The target is 5-formyltetrahydrofolate cyclo-ligase from Pseudomonadota.

Target sequence: MLKSELRKKILKIRKKFNTKNIQLNFKQIVKILKKEKITNQIMIGGYYPVNFEIDDLTLLRKFKKNKFNISLPIIKKNFQMDFYSWSFSEPLKINKYGIPEPEAKNIVYPDVLLIPLVAFDKNLNRLGYGGGYYDRLIEKLSKKKNIIKIGLAFSIQEIDKVPTNMYDKKLDYIVTNKNIIK

Starting binder sequence: MDPETGVEVFIWIDENRPPHIEIRGRDMREAMRIIRRFLGQWPEDPEVILIEPDRRGRIRRRRLRPSEWRNQ

All structures and binding effects here are computed, not measured.

Is a binder with I to S at position 11 and R to L at position 37 expected to keep, gain or lose binding?

Result: Likely to lose binding. In the binder's first strand, I11 nestles against target L92, I94 and P100. Serine keeps the backbone hydrogen bond to L92, but its small polar side chain reaches only I94. In the binder's first helix, leucine cannot replace R37's hydrogen bond to the target K96 backbone, though binder R33 steps in. Either mutation could be responsible, and the starting binder remains the best design so far.

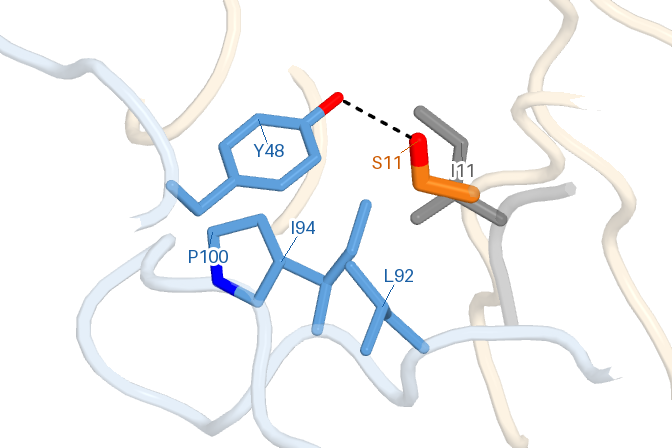
I to S at position 11 beside target Y48, L92, I94 and P100, with the old side chain gray, the new one orange and target residues blue. Dashes in these pictures mark polar contacts in a single prediction; the text counts only contacts that most of the models share.

A quick check on W to D at position 12 with E to D at position 15: predicted gain, loss or wash?

Result: A wash. Binder W12 lies across target S89, E90 and P91, whereas aspartate only grazes P91. In the following binder loop, D15 forms a salt bridge with target R61 instead of K65. The large ring seems dispensable, although new contacts elsewhere may compensate.

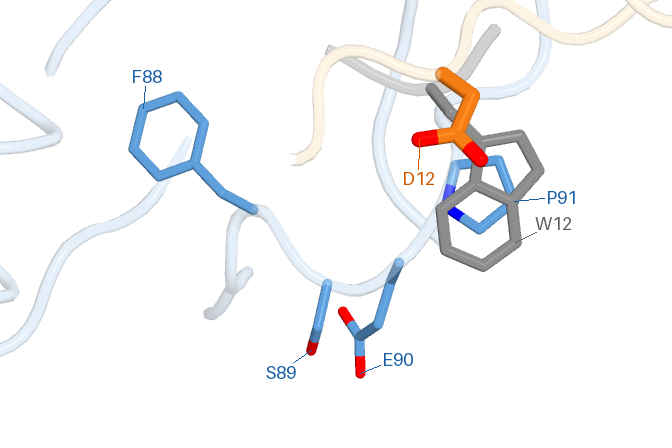
W to D at position 12, with target F88, S89, E90 and P91.

Is D to L at position 14, together with E to D at position 15, likely to strengthen binding?

Result: No, probably neutral. Binder residue 14 only brushes target R61, whether charged or hydrophobic. Binder D15 pairs with both R61 and K65, so the shorter acid still appears to suit this basic patch.

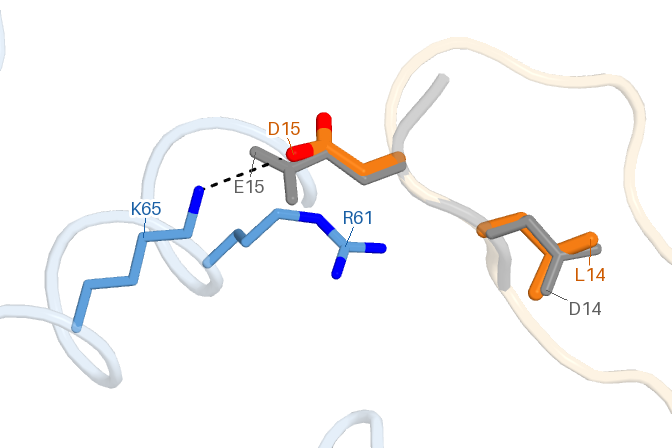
D to L at position 14 and E to D at position 15, near target R61 and K65.

What is the predicted net effect of F to Y at position 10 and E to Q at position 15?

Result: Essentially none. The binder's tyrosine rests on target P91 and K93 just as phenylalanine does. Glutamine stays against target R61 but gives up the salt bridge to K65, suggesting that this charge pair contributes little.

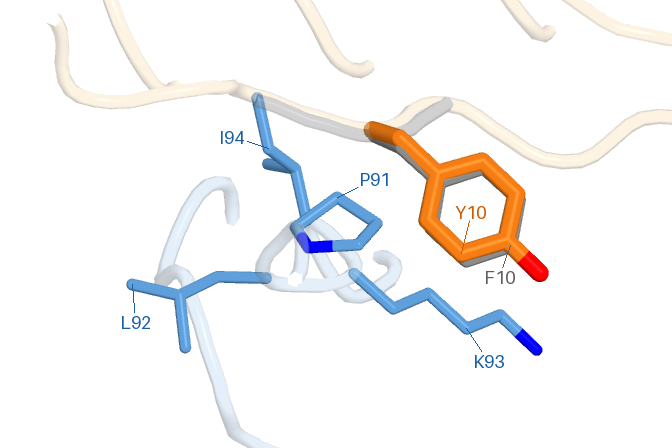
F to Y at position 10, with target P91, L92, K93 and I94.

What happens to modelled affinity with I to L at position 11 and E to D at position 15?

Result: It holds steady. Binder L11 keeps the backbone bond to target L92 and the contacts with I94 and P100, while its side chain trades L92 for Y48. Binder D15 again pairs with target R61. Unlike serine, leucine preserves the hydrophobic character this spot seems to prefer.

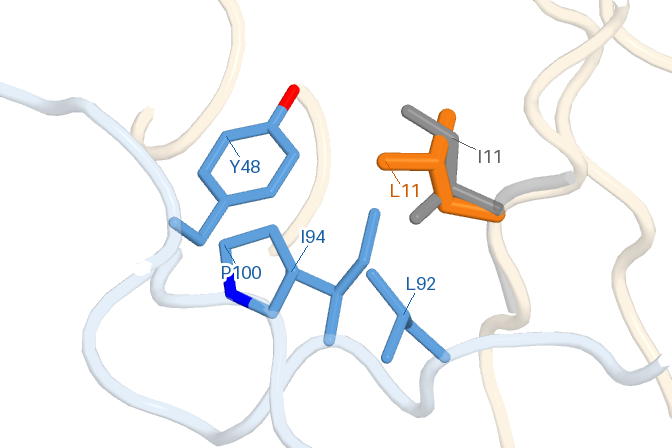
I to L at position 11 among target Y48, L92, I94 and P100.

Should we expect I to V at both positions 21 and 34 to keep, gain or lose binding?

Result: Likely to lose binding. These binder isoleucines, in the second strand and first helix, converge on target I94. With each a carbon shorter, V21 loses contact and V34 scarcely reaches. Thinner hydrophobic cover over I94 plausibly explains the loss.

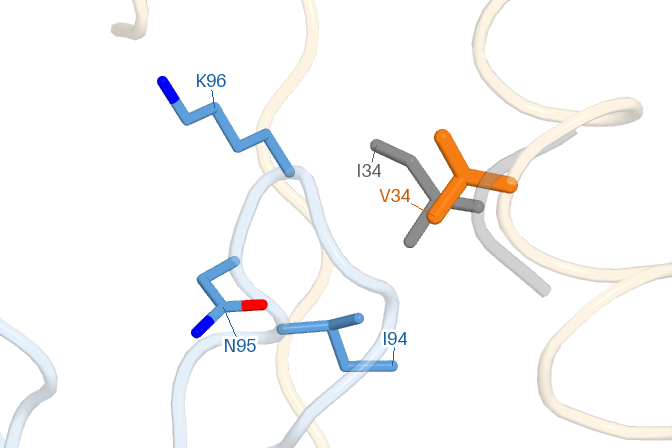
I to V at position 34, with target I94, N95 and K96.

Now take W to Q at position 12 and R to Y at position 37: predicted gain, loss or wash?

Result: Loss. Binder Q12 exchanges the ring's contacts for a hydrogen bond to the target F88 backbone. Binder Y37 loses arginine's hold on target K96 and Y97 and only skims N51 and G98. Since an earlier mutant tolerates losing W12, suspicion falls on position 37, though neither mutation is tested alone.

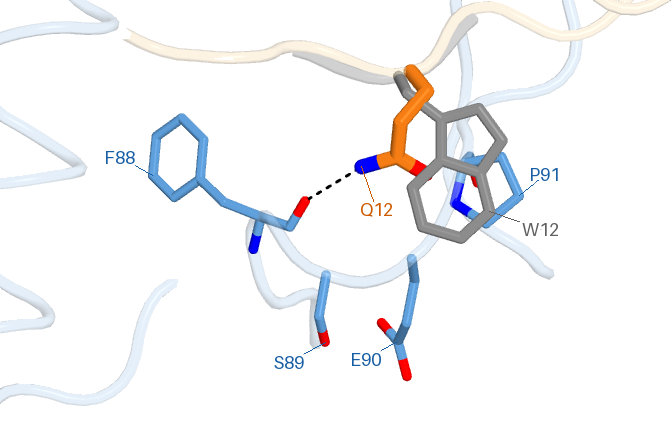
W to Q at position 12, with target F88, S89, E90 and P91.

Are I to V at position 13 and D to E at position 14 likely to strengthen binding?

Result: No, probably neutral. Just past the binder's first strand, V13 lets go of target Y48 but retains L57, W86, F88 and the hydrogen bond to R61. A smaller hydrophobic residue apparently suffices in this largely aromatic pocket. Binder E14 stays at the fringe of R61.

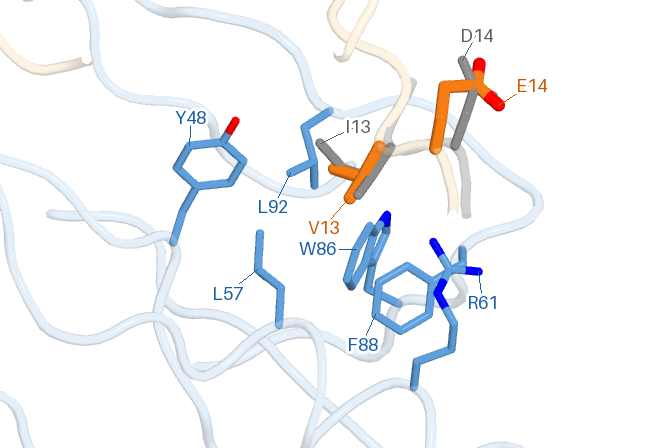
I to V at position 13 and D to E at position 14, with target Y48, L57, R61, W86, F88 and L92.

What net effect is predicted for E to L at position 8 with E to D at position 15?

Result: No real change. At the start of the binder's first strand, leucine replaces a salt bridge to target K93 with nonpolar contact, which lysine's long carbon chain can offer. Binder D15 pairs with target R61 and K65. The charge at position 8 looks optional.

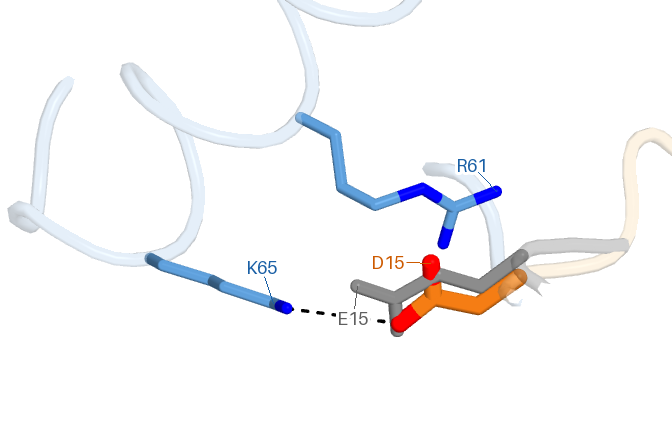
E to D at position 15 beside target R61 and K65.

What happens to modelled affinity with W to L at position 42 and P to S at position 43?

Result: It rises. In the loop after the binder's first helix, W42 leans on target P49 and P43 makes no lasting contact. Leucine only grazes P49 and F52, but serine settles against F52, and binder Q41 gains hydrogen bonds to the backbones of target N51 and G98. Shedding a bulky ring and a rigid proline may let this segment fit more closely. Both mutations are carried forward in the new best design so far.

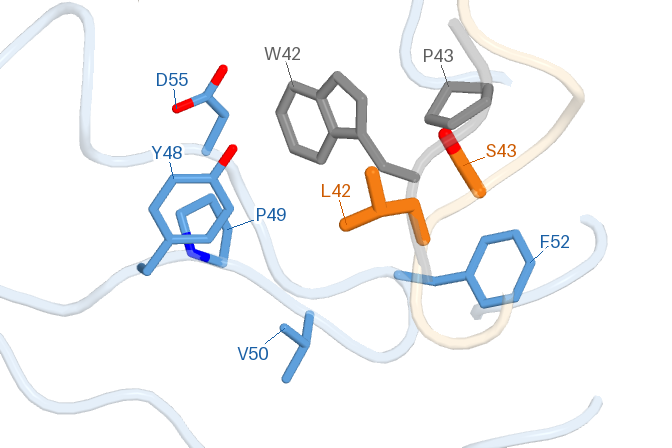
W to L at position 42 and P to S at position 43, with target Y48, P49, V50, F52 and D55.

Is that design expected to keep, gain or lose binding with E to Y at position 8 and F to N at position 38?

Result: Likely to lose a great deal. From the binder's first helix, F38 fills a hollow lined by target Y48, I94, G98 and P100. Asparagine touches I94 and hydrogen-bonds to the G98 backbone but leaves Y48 and P100, probably a poor trade in so nonpolar a site. Binder Y8 forfeits the salt bridge to target K93, and binder S43 leaves target F52.

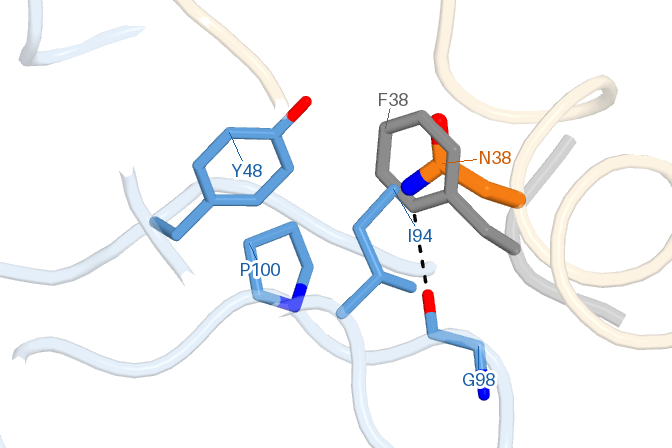
F to N at position 38 among target Y48, I94, G98 and P100.

And D to G at position 2 with F to N at position 38: predicted gain, loss or wash?

Result: Loss. Binder D2 hardly meets target K93, so glycine gives up little directly. Binder N38 again abandons target Y48 and P100, while binder Q41 loses its bonds to target N51 and G98. Two declines sharing this mutation point to F38 as an anchor.

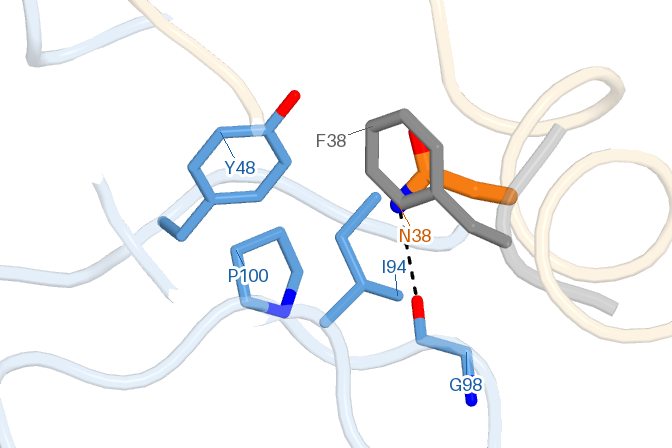
F to N at position 38, with target Y48, I94, G98 and P100.

Is E to W at position 15, paired with Q to Y at position 41, likely to strengthen binding?

Result: No, it probably weakens it. At the end of the binder's first helix, Q41 hydrogen-bonds to the backbone of target N51, Y97 and G98. Tyrosine touches V50, N51 and I99 but makes none of those bonds. Binder W15 loses the salt bridge to target K65, which seemed expendable earlier, so position 41 is the likelier cause.

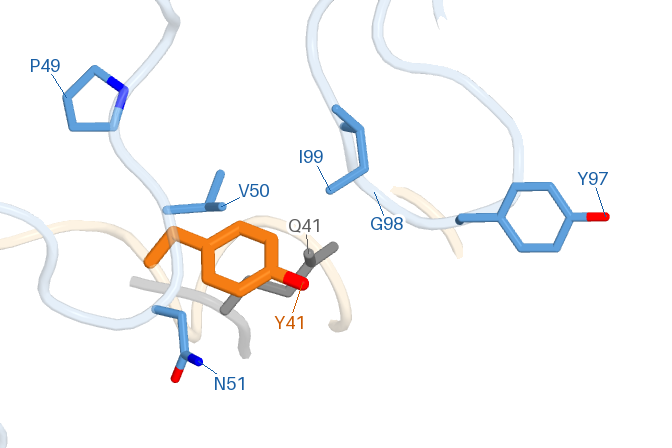
Q to Y at position 41, with target P49, V50, N51, Y97, G98 and I99.

What is the predicted net effect of V to D at position 9 and F to W at position 38?

Result: A large loss in binding. The mutant cannot be placed reliably on the target, so its contacts are unknown. Binder V9 normally pairs its backbone with target I94 and rests against that side chain. Aspartate might bury a charge there, and tryptophan might overfill the hollow that binder F38 occupies.

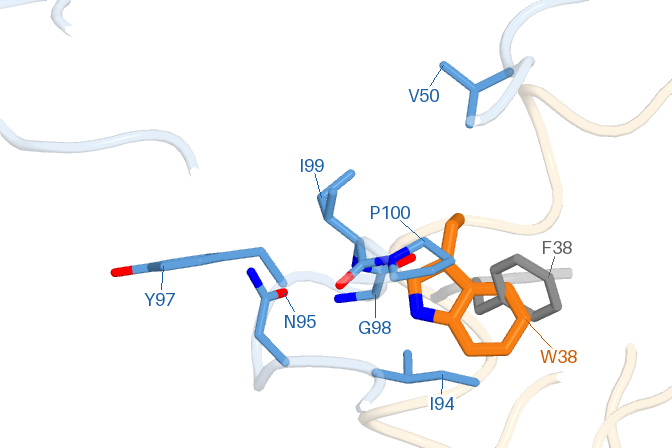
F to W at position 38, laid onto the earlier design's pose, with target V50, I94, N95, Y97, G98, I99 and P100.

What happens to modelled affinity with I to V at position 11 and P to L at position 19?

Result: It rises. Binder V11 keeps the backbone bond to target L92 and stays against I94 and P100. Binder F10 now reaches L92, and binder E15 adds a salt bridge to target R61. Position 19, in the binder's second strand, has no lasting target contact before or after. Replacing proline may steady that strand, but the contacts do not settle which mutation helps. Both join the best design so far.

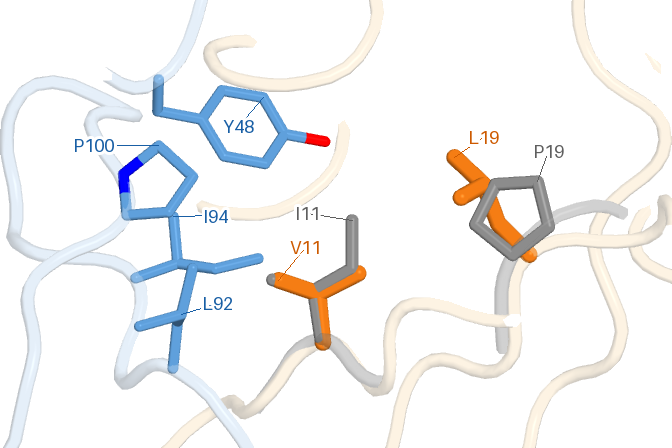
I to V at position 11 and P to L at position 19, with target Y48, L92, I94 and P100.

Would you expect this design to keep, gain or lose binding with F to Y at position 10 and E to L at position 44?

Result: Likely to keep it. Binder Y10 covers target P91, L92 and K93 as phenylalanine does, its hydroxyl adding nothing evident. The binder's loop residue E44 only brushes target T19, and leucine loses that slight contact without apparent cost.

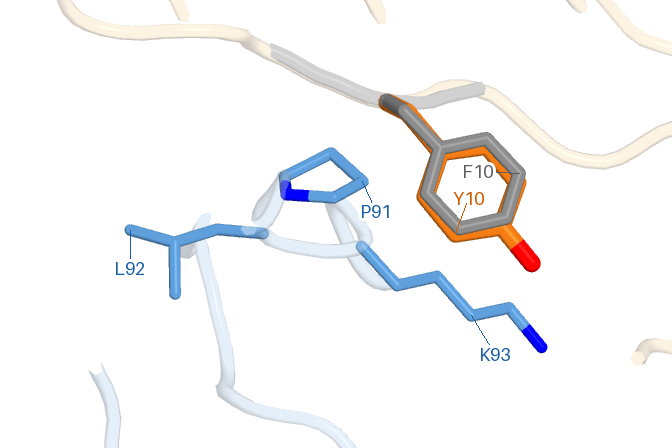
F to Y at position 10 beside target P91, L92 and K93.

Consider D to M at position 14 with Q to Y at position 41: predicted gain, loss or wash?

Result: Loss. Binder M14 remains at the edge of target R61. Binder Y41 keeps target V50 but loses the hydrogen bonds to N51 and Y97, and binder S43 again slips off target F52. Since position 14 tolerates other substitutions, this strengthens the case for glutamine at 41.

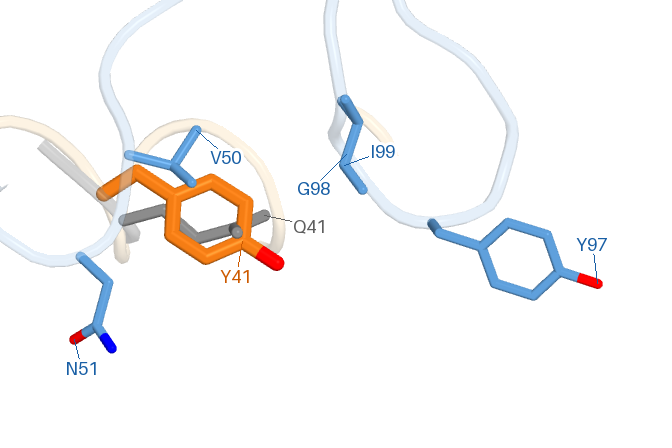
Q to Y at position 41, with target V50, N51, Y97, G98 and I99.

Are F to M at position 10 and I to V at position 34 likely to strengthen binding?

Result: No, probably neutral. Binder M10 releases target L92 but holds P91 and K93, so a ring seems unnecessary. Binder V34 still reaches target I94 here. The earlier loss with this valine may therefore reflect shortening binder I21 as well, or the different background.

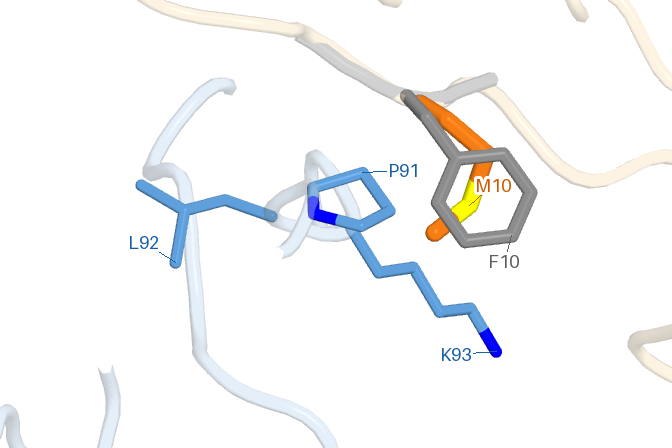
F to M at position 10 beside target P91, L92 and K93.

The best design overall carries I to V at position 11, P to L at position 19, W to L at position 42 and P to S at position 43. It is predicted to bind far better than the starting binder, with a confidently modelled interface.

Final binder sequence: MDPETGVEVFVWIDENRPLHIEIRGRDMREAMRIIRRFLGQLSEDPEVILIEPDRRGRIRRRRLRPSEWRNQ

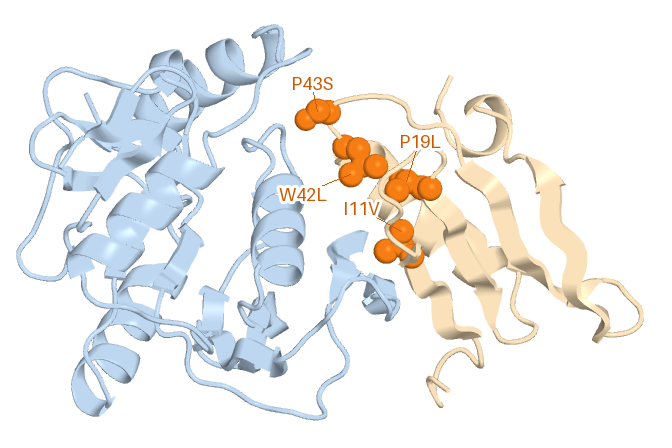
The final complex, with the target pale blue, the binder pale orange and side chains that differ from the start as orange spheres.

So what does this target want? The predictions favor a binder strand whose backbone pairs with target I94 and L92 through positions 9 and 11, both small or medium hydrophobic residues. They favor hydrophobic side chains at binder position 13, against target W86 and F88, and at 34, over target I94. On the binder's helix, they favor phenylalanine at 38 for the hollow between target Y48 and P100, with arginine at 37 and glutamine at 41 bonding to the target backbone. Leucine and serine at binder positions 42 and 43 are favored as a pair, as are valine at 11 and leucine at 19.

Binder positions 8, 10, 12, 14, 15 and 44 each tolerate some substitution, and the salt bridges at 8 and 15 seem optional. With the caution that mutations always come in pairs here, the predictions argue against polar or charged residues at 9 and 11, asparagine or tryptophan at 38, replacing R37, tyrosine at 41, and shortening 21 and 34 together.